Mutating a minibinder against a deazaflavin-dependent oxidoreductase

The target was a bacterial deazaflavin-dependent oxidoreductase of the nitroreductase family.

Target sequence: MPEGSPGDQFLYLTTTGRKTGRPREIEIWFVASGGRYYVLAEHFHAAQWVKNLVRNPRVRVRVGGRTFGASARPLDPARDADAWQTAQRLAREKYGWGDGLPVELILDEASSGGGP

Starting binder sequence: NEEDEEEEKEDKKERISMAMKMMESIAKRASEAIAKYGSEELIEFLKRFEEFAKEVLELLAMGVEAVNPSEVQRELMEFKEELDRLIREEEAKQ

Co-folded model of the target and the binder:
Amino acid sequence: MPEGSPGDQFLYLTTTGRKTGRPREIEIWFVASGGRYYVLAEHFHAAQWVKNLVRNPRVRVRVGGRTFGASARPLDPARDADAWQTAQRLAREKYGWGDGLPVELILDEASSGGGP
Amino acid sequence: NEEDEEEEKEDKKERISMAMKMMESIAKRASEAIAKYGSEELIEFLKRFEEFAKEVLELLAMGVEAVNPSEVQRELMEFKEELDRLIREEEAKQ
Repeated sequence: MPEGSPGDQFLYLTTTGRKTGRPREIEIWFVASGGRYYVLAEHFHAAQWVKNLVRNPRVRVRVGGRTFGASARPLDPARDADAWQTAQRLAREKYGWGDGLPVELILDEASSGGGP
Repeated sequence: NEEDEEEEKEDKKERISMAMKMMESIAKRASEAIAKYGSEELIEFLKRFEEFAKEVLELLAMGVEAVNPSEVQRELMEFKEELDRLIREEEAKQ
């Protein structure tokens, strides 16, 4: 992710609706660190998209014009303290706010549309 | 269907709430920079930003459906980047 660049402002996260089974895409702010992406939920586990990915952590991520399969995991503030602090700091630097629940996105290797 | 629409509405409310927090952050940072540097460019920035914020709040008063959070968030990032540039320019005058 280009530092100081306004390049990619948004990541598009597709979760599986936990009640309907349908794909649900949201446009959301993101940061990148350590080869992983983080999106932050202001409402923590109350966010609908967070509930969806807790139920089914297989998600799709579109960023930089490319689409990836990915795994999503909400960070734990004790167990994942370093990643949590880093994601929140980067979000504060990039967007002026970082006091949300970081959700870690680990992208599959670049293999578009490959199915299971 | 009704459940997908409900989730979309709740996610939109969260995005609007996050945008409001970013607006607050930009205003606070600009005010602090004005207090520190006294720059006319920063004063003019804050004036323009407050006009934008008022427009967003007027749209919100009409209802959540009147606000496009993606457009608001894009504009906020442009304002934030401009504020960052102005502050860096003031720091370079040290």

All structures were predicted, and the effects of mutations were judged from computed interface scores, not from experiments.

Trial 1 made Q73D in the binder's third helix, where the glutamine lay against target F10 and W29. The variant scored about level with the starting design, which remained the reference, meaning the best design so far. Aspartate touched the same two rings, suggesting that this contact did not require glutamine's length or its amide.

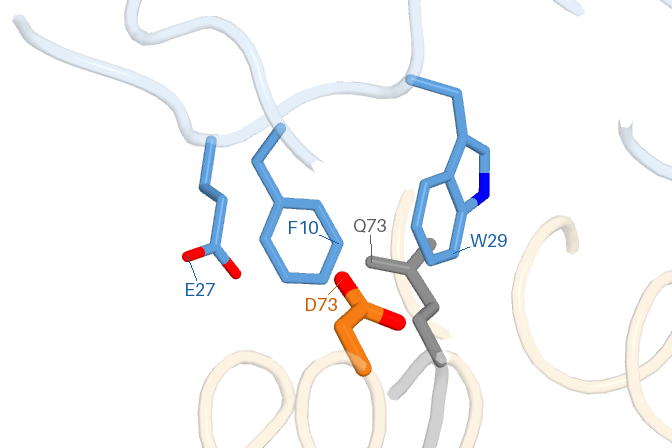
Q73D beside target F10, E27 and W29, with the old side chain in gray, the new one in orange and target residues in blue. Here and below, any dashes link polar atoms that lie close in one sampled model; the discussion ignores those that don't recur across predictions.

Trial 2 introduced M77F one turn along that helix, at a methionine touching target Q9, K94 and Y95. The mutant was predicted to bind more tightly and became the reference. Phenylalanine kept the same partners, so its rigid ring may simply have fitted better against the tyrosine and the hydrocarbon stretch of the lysine.

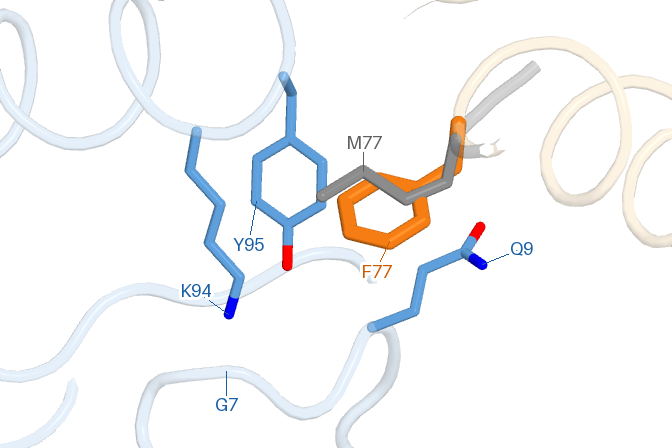
M77F with target G7, Q9, K94 and Y95.

In trial 3, S70N replaced a third-helix serine that formed a hydrogen bond with target E27. It came out behind in the prediction and was dropped. Asparagine rested against E27 without the hydrogen bond in this model, and its larger side chain may have suited the space less well.

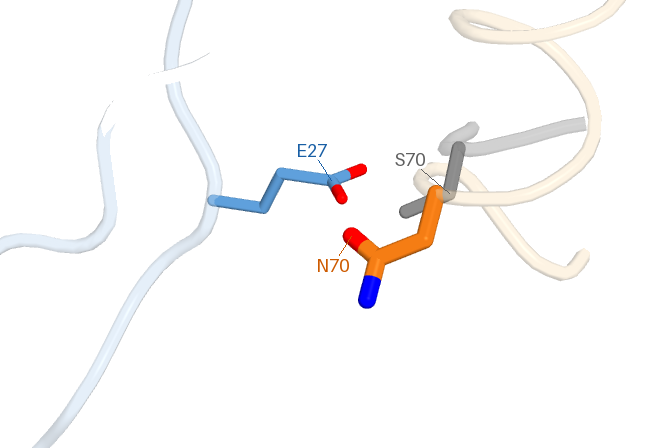
S70N next to target E27.

Trial 4 combined M18A+Q73S. Binder M18, in the first helix, had contacted target W29, E42 and W97, while binder Q73 met target F10 and W29. The pair scored above the reference, and both mutations were carried forward. Alanine touched only W97, whereas serine kept both aromatic partners. Smaller side chains may have let the helices settle more comfortably on the target, although this trial alone could not divide the credit.

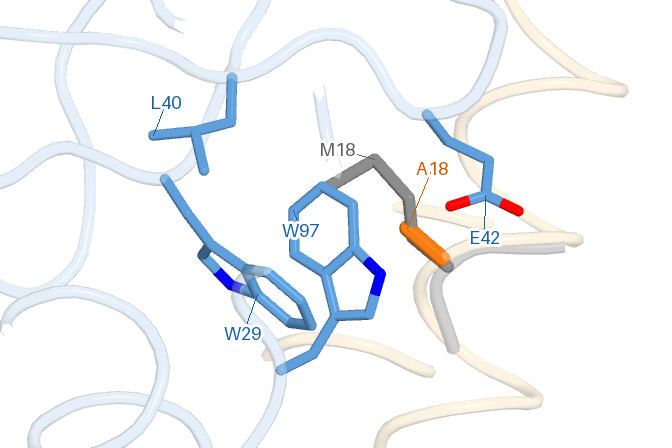
M18A among target W29, L40, E42 and W97.

Trial 5 tested N68D+S73N, changing a loop asparagine with no stable target contact and the serine beside target F10 and W29. The result was inferior by the score, so neither was kept. Binder N73 still reached both rings, and D68 found no steady partner. Either the added bulk or the new negative charge could have been responsible.

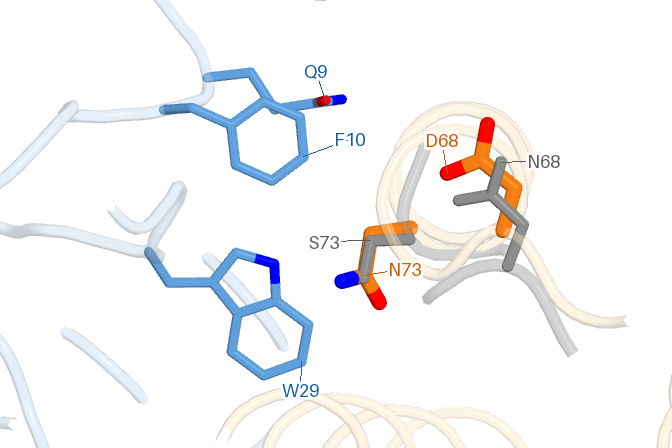
N68D+S73N with target Q9, F10 and W29.

Trial 6 applied A18M+S70N to the alanine touching target W97 and the serine hydrogen-bonded to target E27. This variant was predicted to bind more weakly and was set aside. Methionine regained target W29 and E42, and asparagine retained the hydrogen bond, but binder S17 stopped resting against E42. Crowding at either site was plausible.

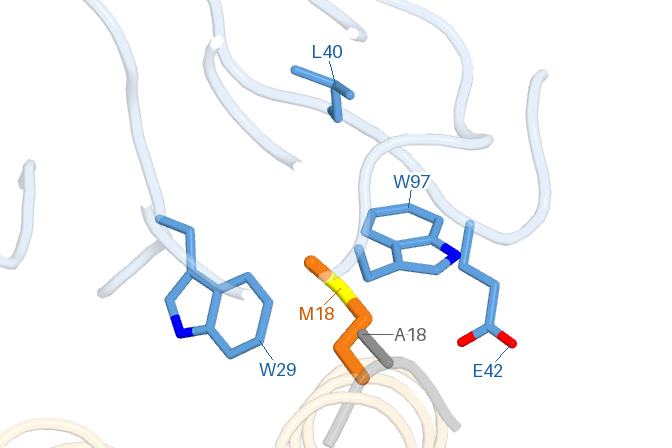
A18M, one mutation of the pair, with target W29, L40, E42 and W97.

Trial 7 made A18M alone, again replacing the alanine next to target W97. It scored below the reference, and alanine stayed. Methionine spread across target W29, E42 and W97, but binder S17 lost its packing with E42 and binder K80 lost a hydrogen bond to the backbone of target K94. This isolated a benefit of alanine, perhaps because a long side chain made its own contacts at the expense of others.

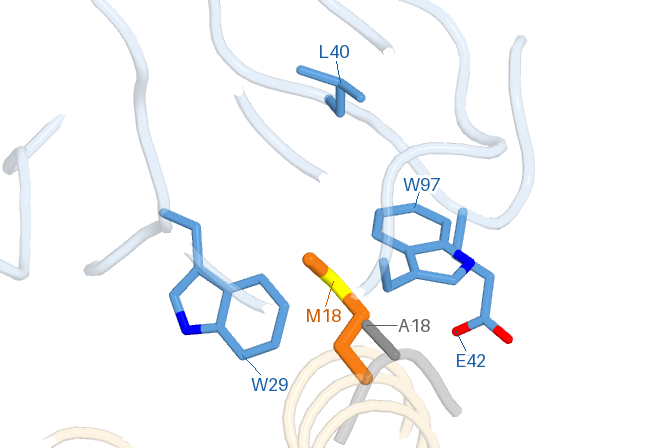
A18M alongside target W29, L40, E42 and W97.

Trial 8 placed I26T in the first helix, at a residue with no lasting target contact. The mutant came out ahead in the prediction and became the reference. Threonine made no steady contact either, but binder F77 gained packing with target K94, and binder K80 with target K94 and Y95, while binder S25 lost its packing with target G96. A small shift between the helices might have produced this indirect effect.

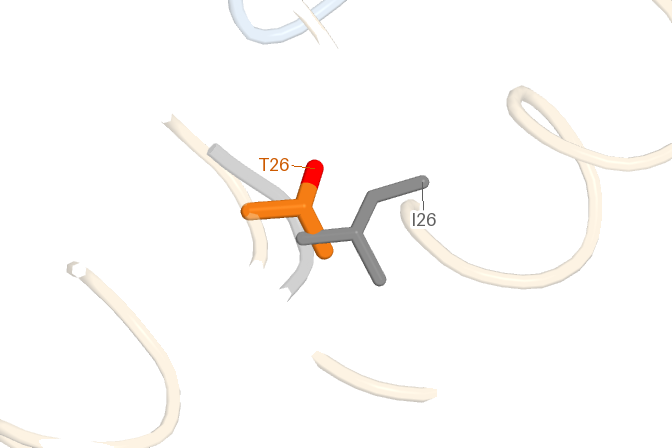
I26T, with no target residue near enough to be drawn.

Trial 9 tried A18M in this new background, where the alanine lay against target W97. Predicted binding was far worse, and the reference stood. Methionine contacted target W29, E42 and W97, and its backbone formed a hydrogen bond with E42. However, binder E14, S17 and K80 lost packing with target A41, E42 and Y95, respectively, as though the larger residue propped the surfaces apart.

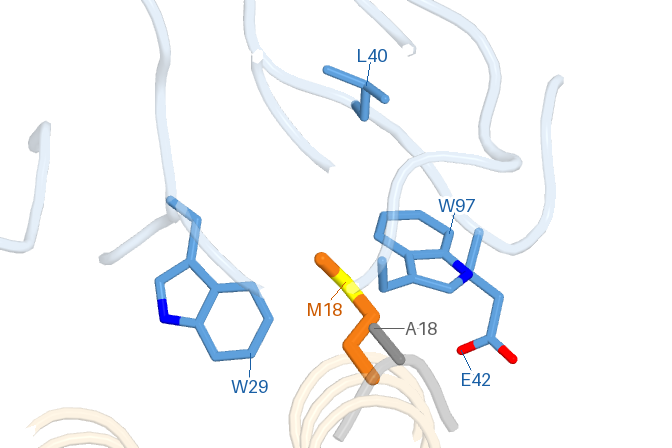
A18M facing target W29, L40, E42 and W97.

Trial 10 paired A66K+E81L, in a loop and the third helix, where neither original residue consistently touched the target. The double mutant was superior by the score and was adopted as the reference. Neither new residue made a steady target contact, so the contacts did not explain the gain, and neither mutation could be credited alone.

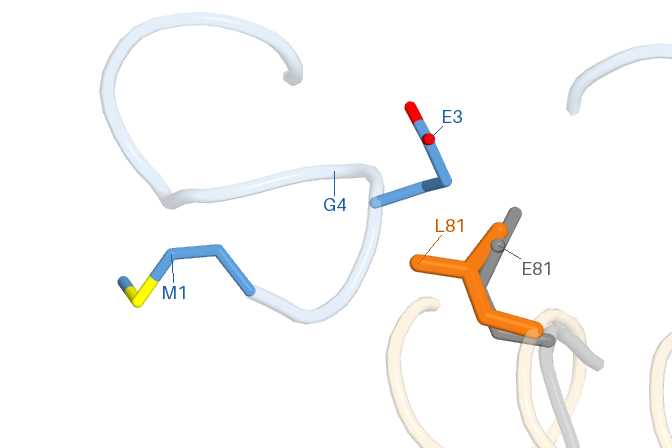
E81L with target M1, E3 and G4.

Trial 11 returned to A18M, with the alanine now touching both target E42 and W97. The variant scored far below the reference and was discarded. Methionine lay against target W29 and W97, but neither it nor binder S17 packed against E42. A new hydrogen bond from binder N1 to target R22 apparently did not make up for the poorer local fit.

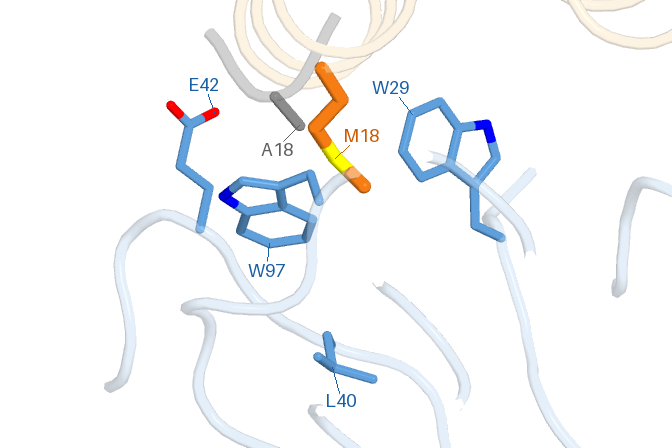
A18M near target W29, L40, E42 and W97.

Trial 12 made S70N on its own, at the serine bonded to target E27. It was predicted to bind worse, and serine was retained. Asparagine both hydrogen-bonded to E27 and pressed against it, while binder R15 lost its salt bridge to that glutamate. Asparagine had thus fallen behind with and without the hydrogen bond, pointing to its size as the likelier problem.

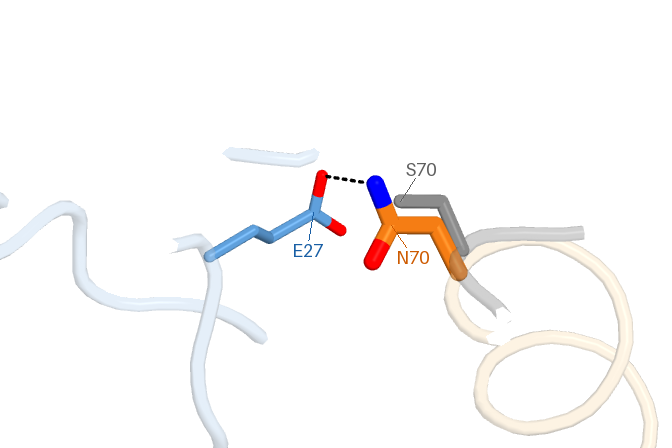
S70N and target E27.

Trial 13 introduced E14Q in the first helix. The glutamate had nestled against target A41, E42, H43 and W49, forming hydrogen bonds with W49 and the backbone of E42 and H43. The mutant was predicted to bind far more weakly and was rejected. Glutamine kept only a contact with H43, and binder S17 and A18 also lost packing. A carboxylate can accept hydrogen bonds at both oxygens, so an uncharged amide probably could not satisfy the same cluster of donors.

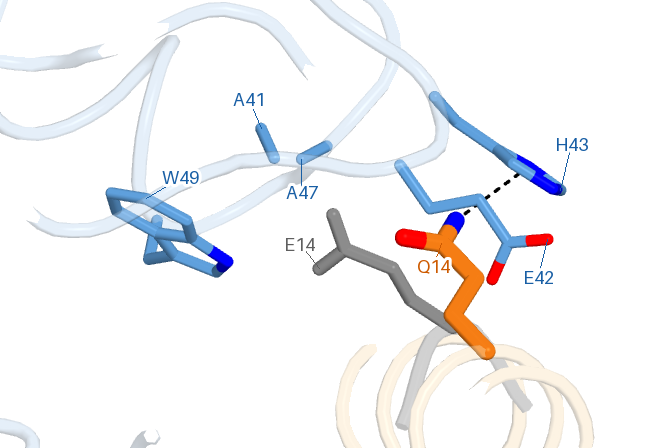
E14Q with target A41, E42, H43, A47 and W49.

In trial 14, R15E reversed the charge of the neighboring arginine, which lay along target E27, formed a salt bridge with it and hydrogen-bonded to its backbone. The variant came out far behind in the prediction, leaving the reference unchanged. The new glutamate only grazed E27. Loss of both polar interactions, together with repulsion between like charges, was the likely cause.

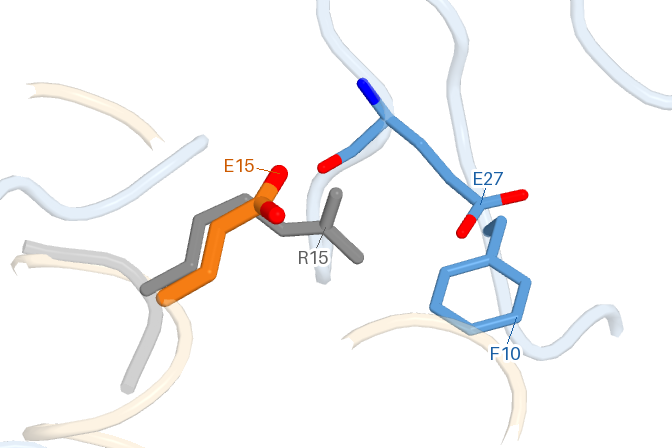
R15E beside target F10 and E27.

Trial 15 repeated A18M+S70N on the current reference, whose alanine touched target E42 and W97 and whose serine bonded to target E27. The pair was far inferior by the score and was not kept. Methionine added contact with target W29 and a hydrogen bond from its own backbone to E42, while asparagine touched E27 without a hydrogen bond. Binder S17 lost its packing and binder R15 its salt bridge, suggesting that the disturbances seen with each single mutation occurred together.

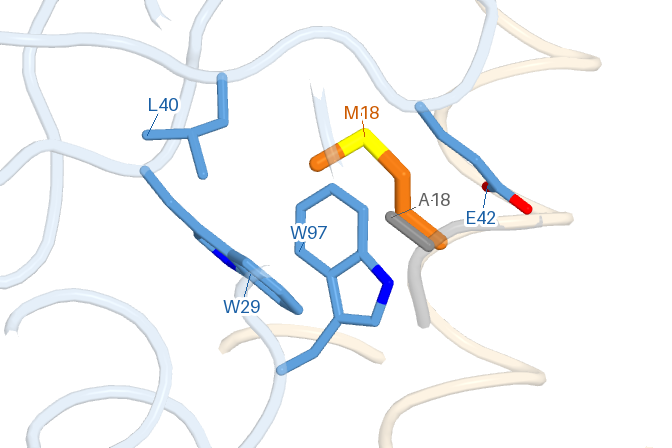
A18M from the double mutant, with target W29, L40, E42 and W97.

Trial 16 made E14W, replacing the glutamate hydrogen-bonded to target W49 and the backbone of target E42 and H43. It scored far below the reference, so glutamate remained. Tryptophan leaned on target E42 and W97 but formed none of those bonds, and binder D11 lost its salt bridge with target R24. As with glutamine, the missing carboxylate seemed decisive, and a large aromatic surface did not replace it.

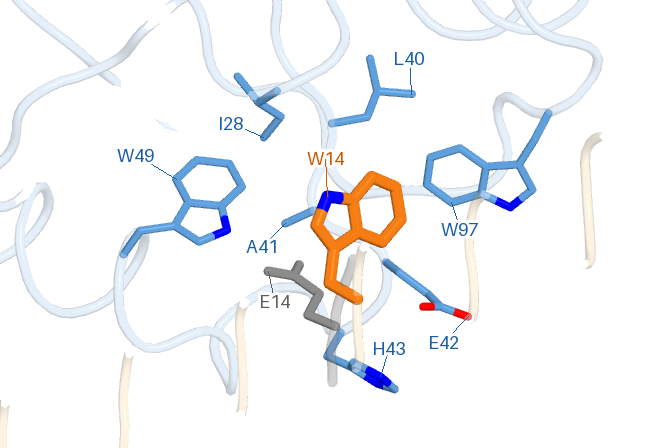
E14W among target A41, E42, H43, W49 and W97.

Trial 17 tested R74L in the third helix, where the arginine touched target F10 and formed a salt bridge with target E27. Predicted binding was essentially unchanged, and the reference was kept. Leucine preserved the F10 contact without the salt bridge, which implied that this charge pair mattered less than the interactions of binder R15.

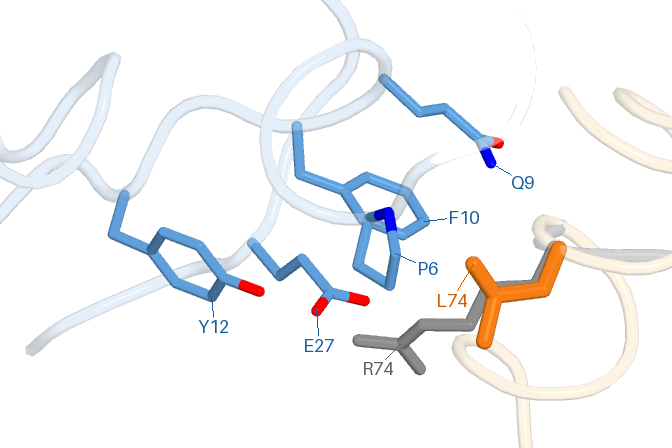
R74L with target P6, Q9, F10, Y12 and E27.

The best design overall was the reference from trial 10, carrying M18A+I26T+A66K+Q73S+M77F+E81L. It was predicted to bind far better than the starting design, and its interface was modelled with confidence.

Final binder sequence: NEEDEEEEKEDKKERISAAMKMMESTAKRASEAIAKYGSEELIEFLKRFEEFAKEVLELLAMGVEKVNPSEVSRELFEFKLELDRLIREEEAKQ

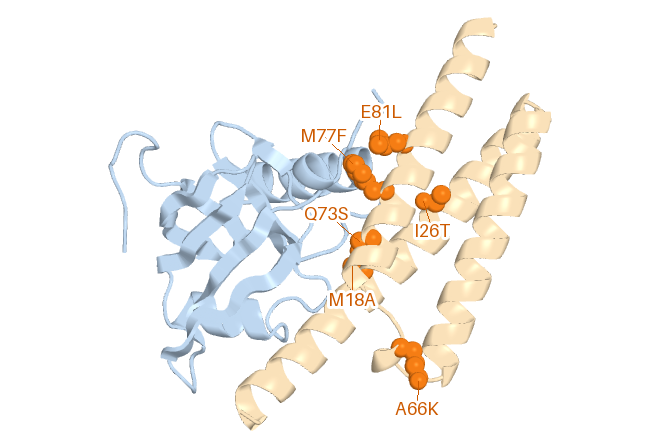
The final complex, with the target in pale blue, the binder in pale orange and side chains that differ from the start as orange spheres.

The predictions favored an interface anchored by two charged residues in the binder's first helix: glutamate at 14, accepting hydrogen bonds from target W49 and the backbone of target E42 and H43, and arginine at 15, engaging target E27. They preferred small side chains nearby, with alanine at binder position 18 against target E42 and W97, and serine at binder position 70 bonded to target E27. At binder position 77, they favored phenylalanine over methionine against target Q9, K94 and Y95.

The binder positions facing target F10 were more tolerant, accepting aspartate at 73 and leucine at 74. Mutations without steady target contacts, I26T and the pair A66K+E81L, also improved predicted binding. The changes to avoid, by these predictions, were removing the carboxylate at binder position 14, reversing the charge at 15, and placing methionine at 18 or asparagine at 70, even where the larger residue touched more of the target.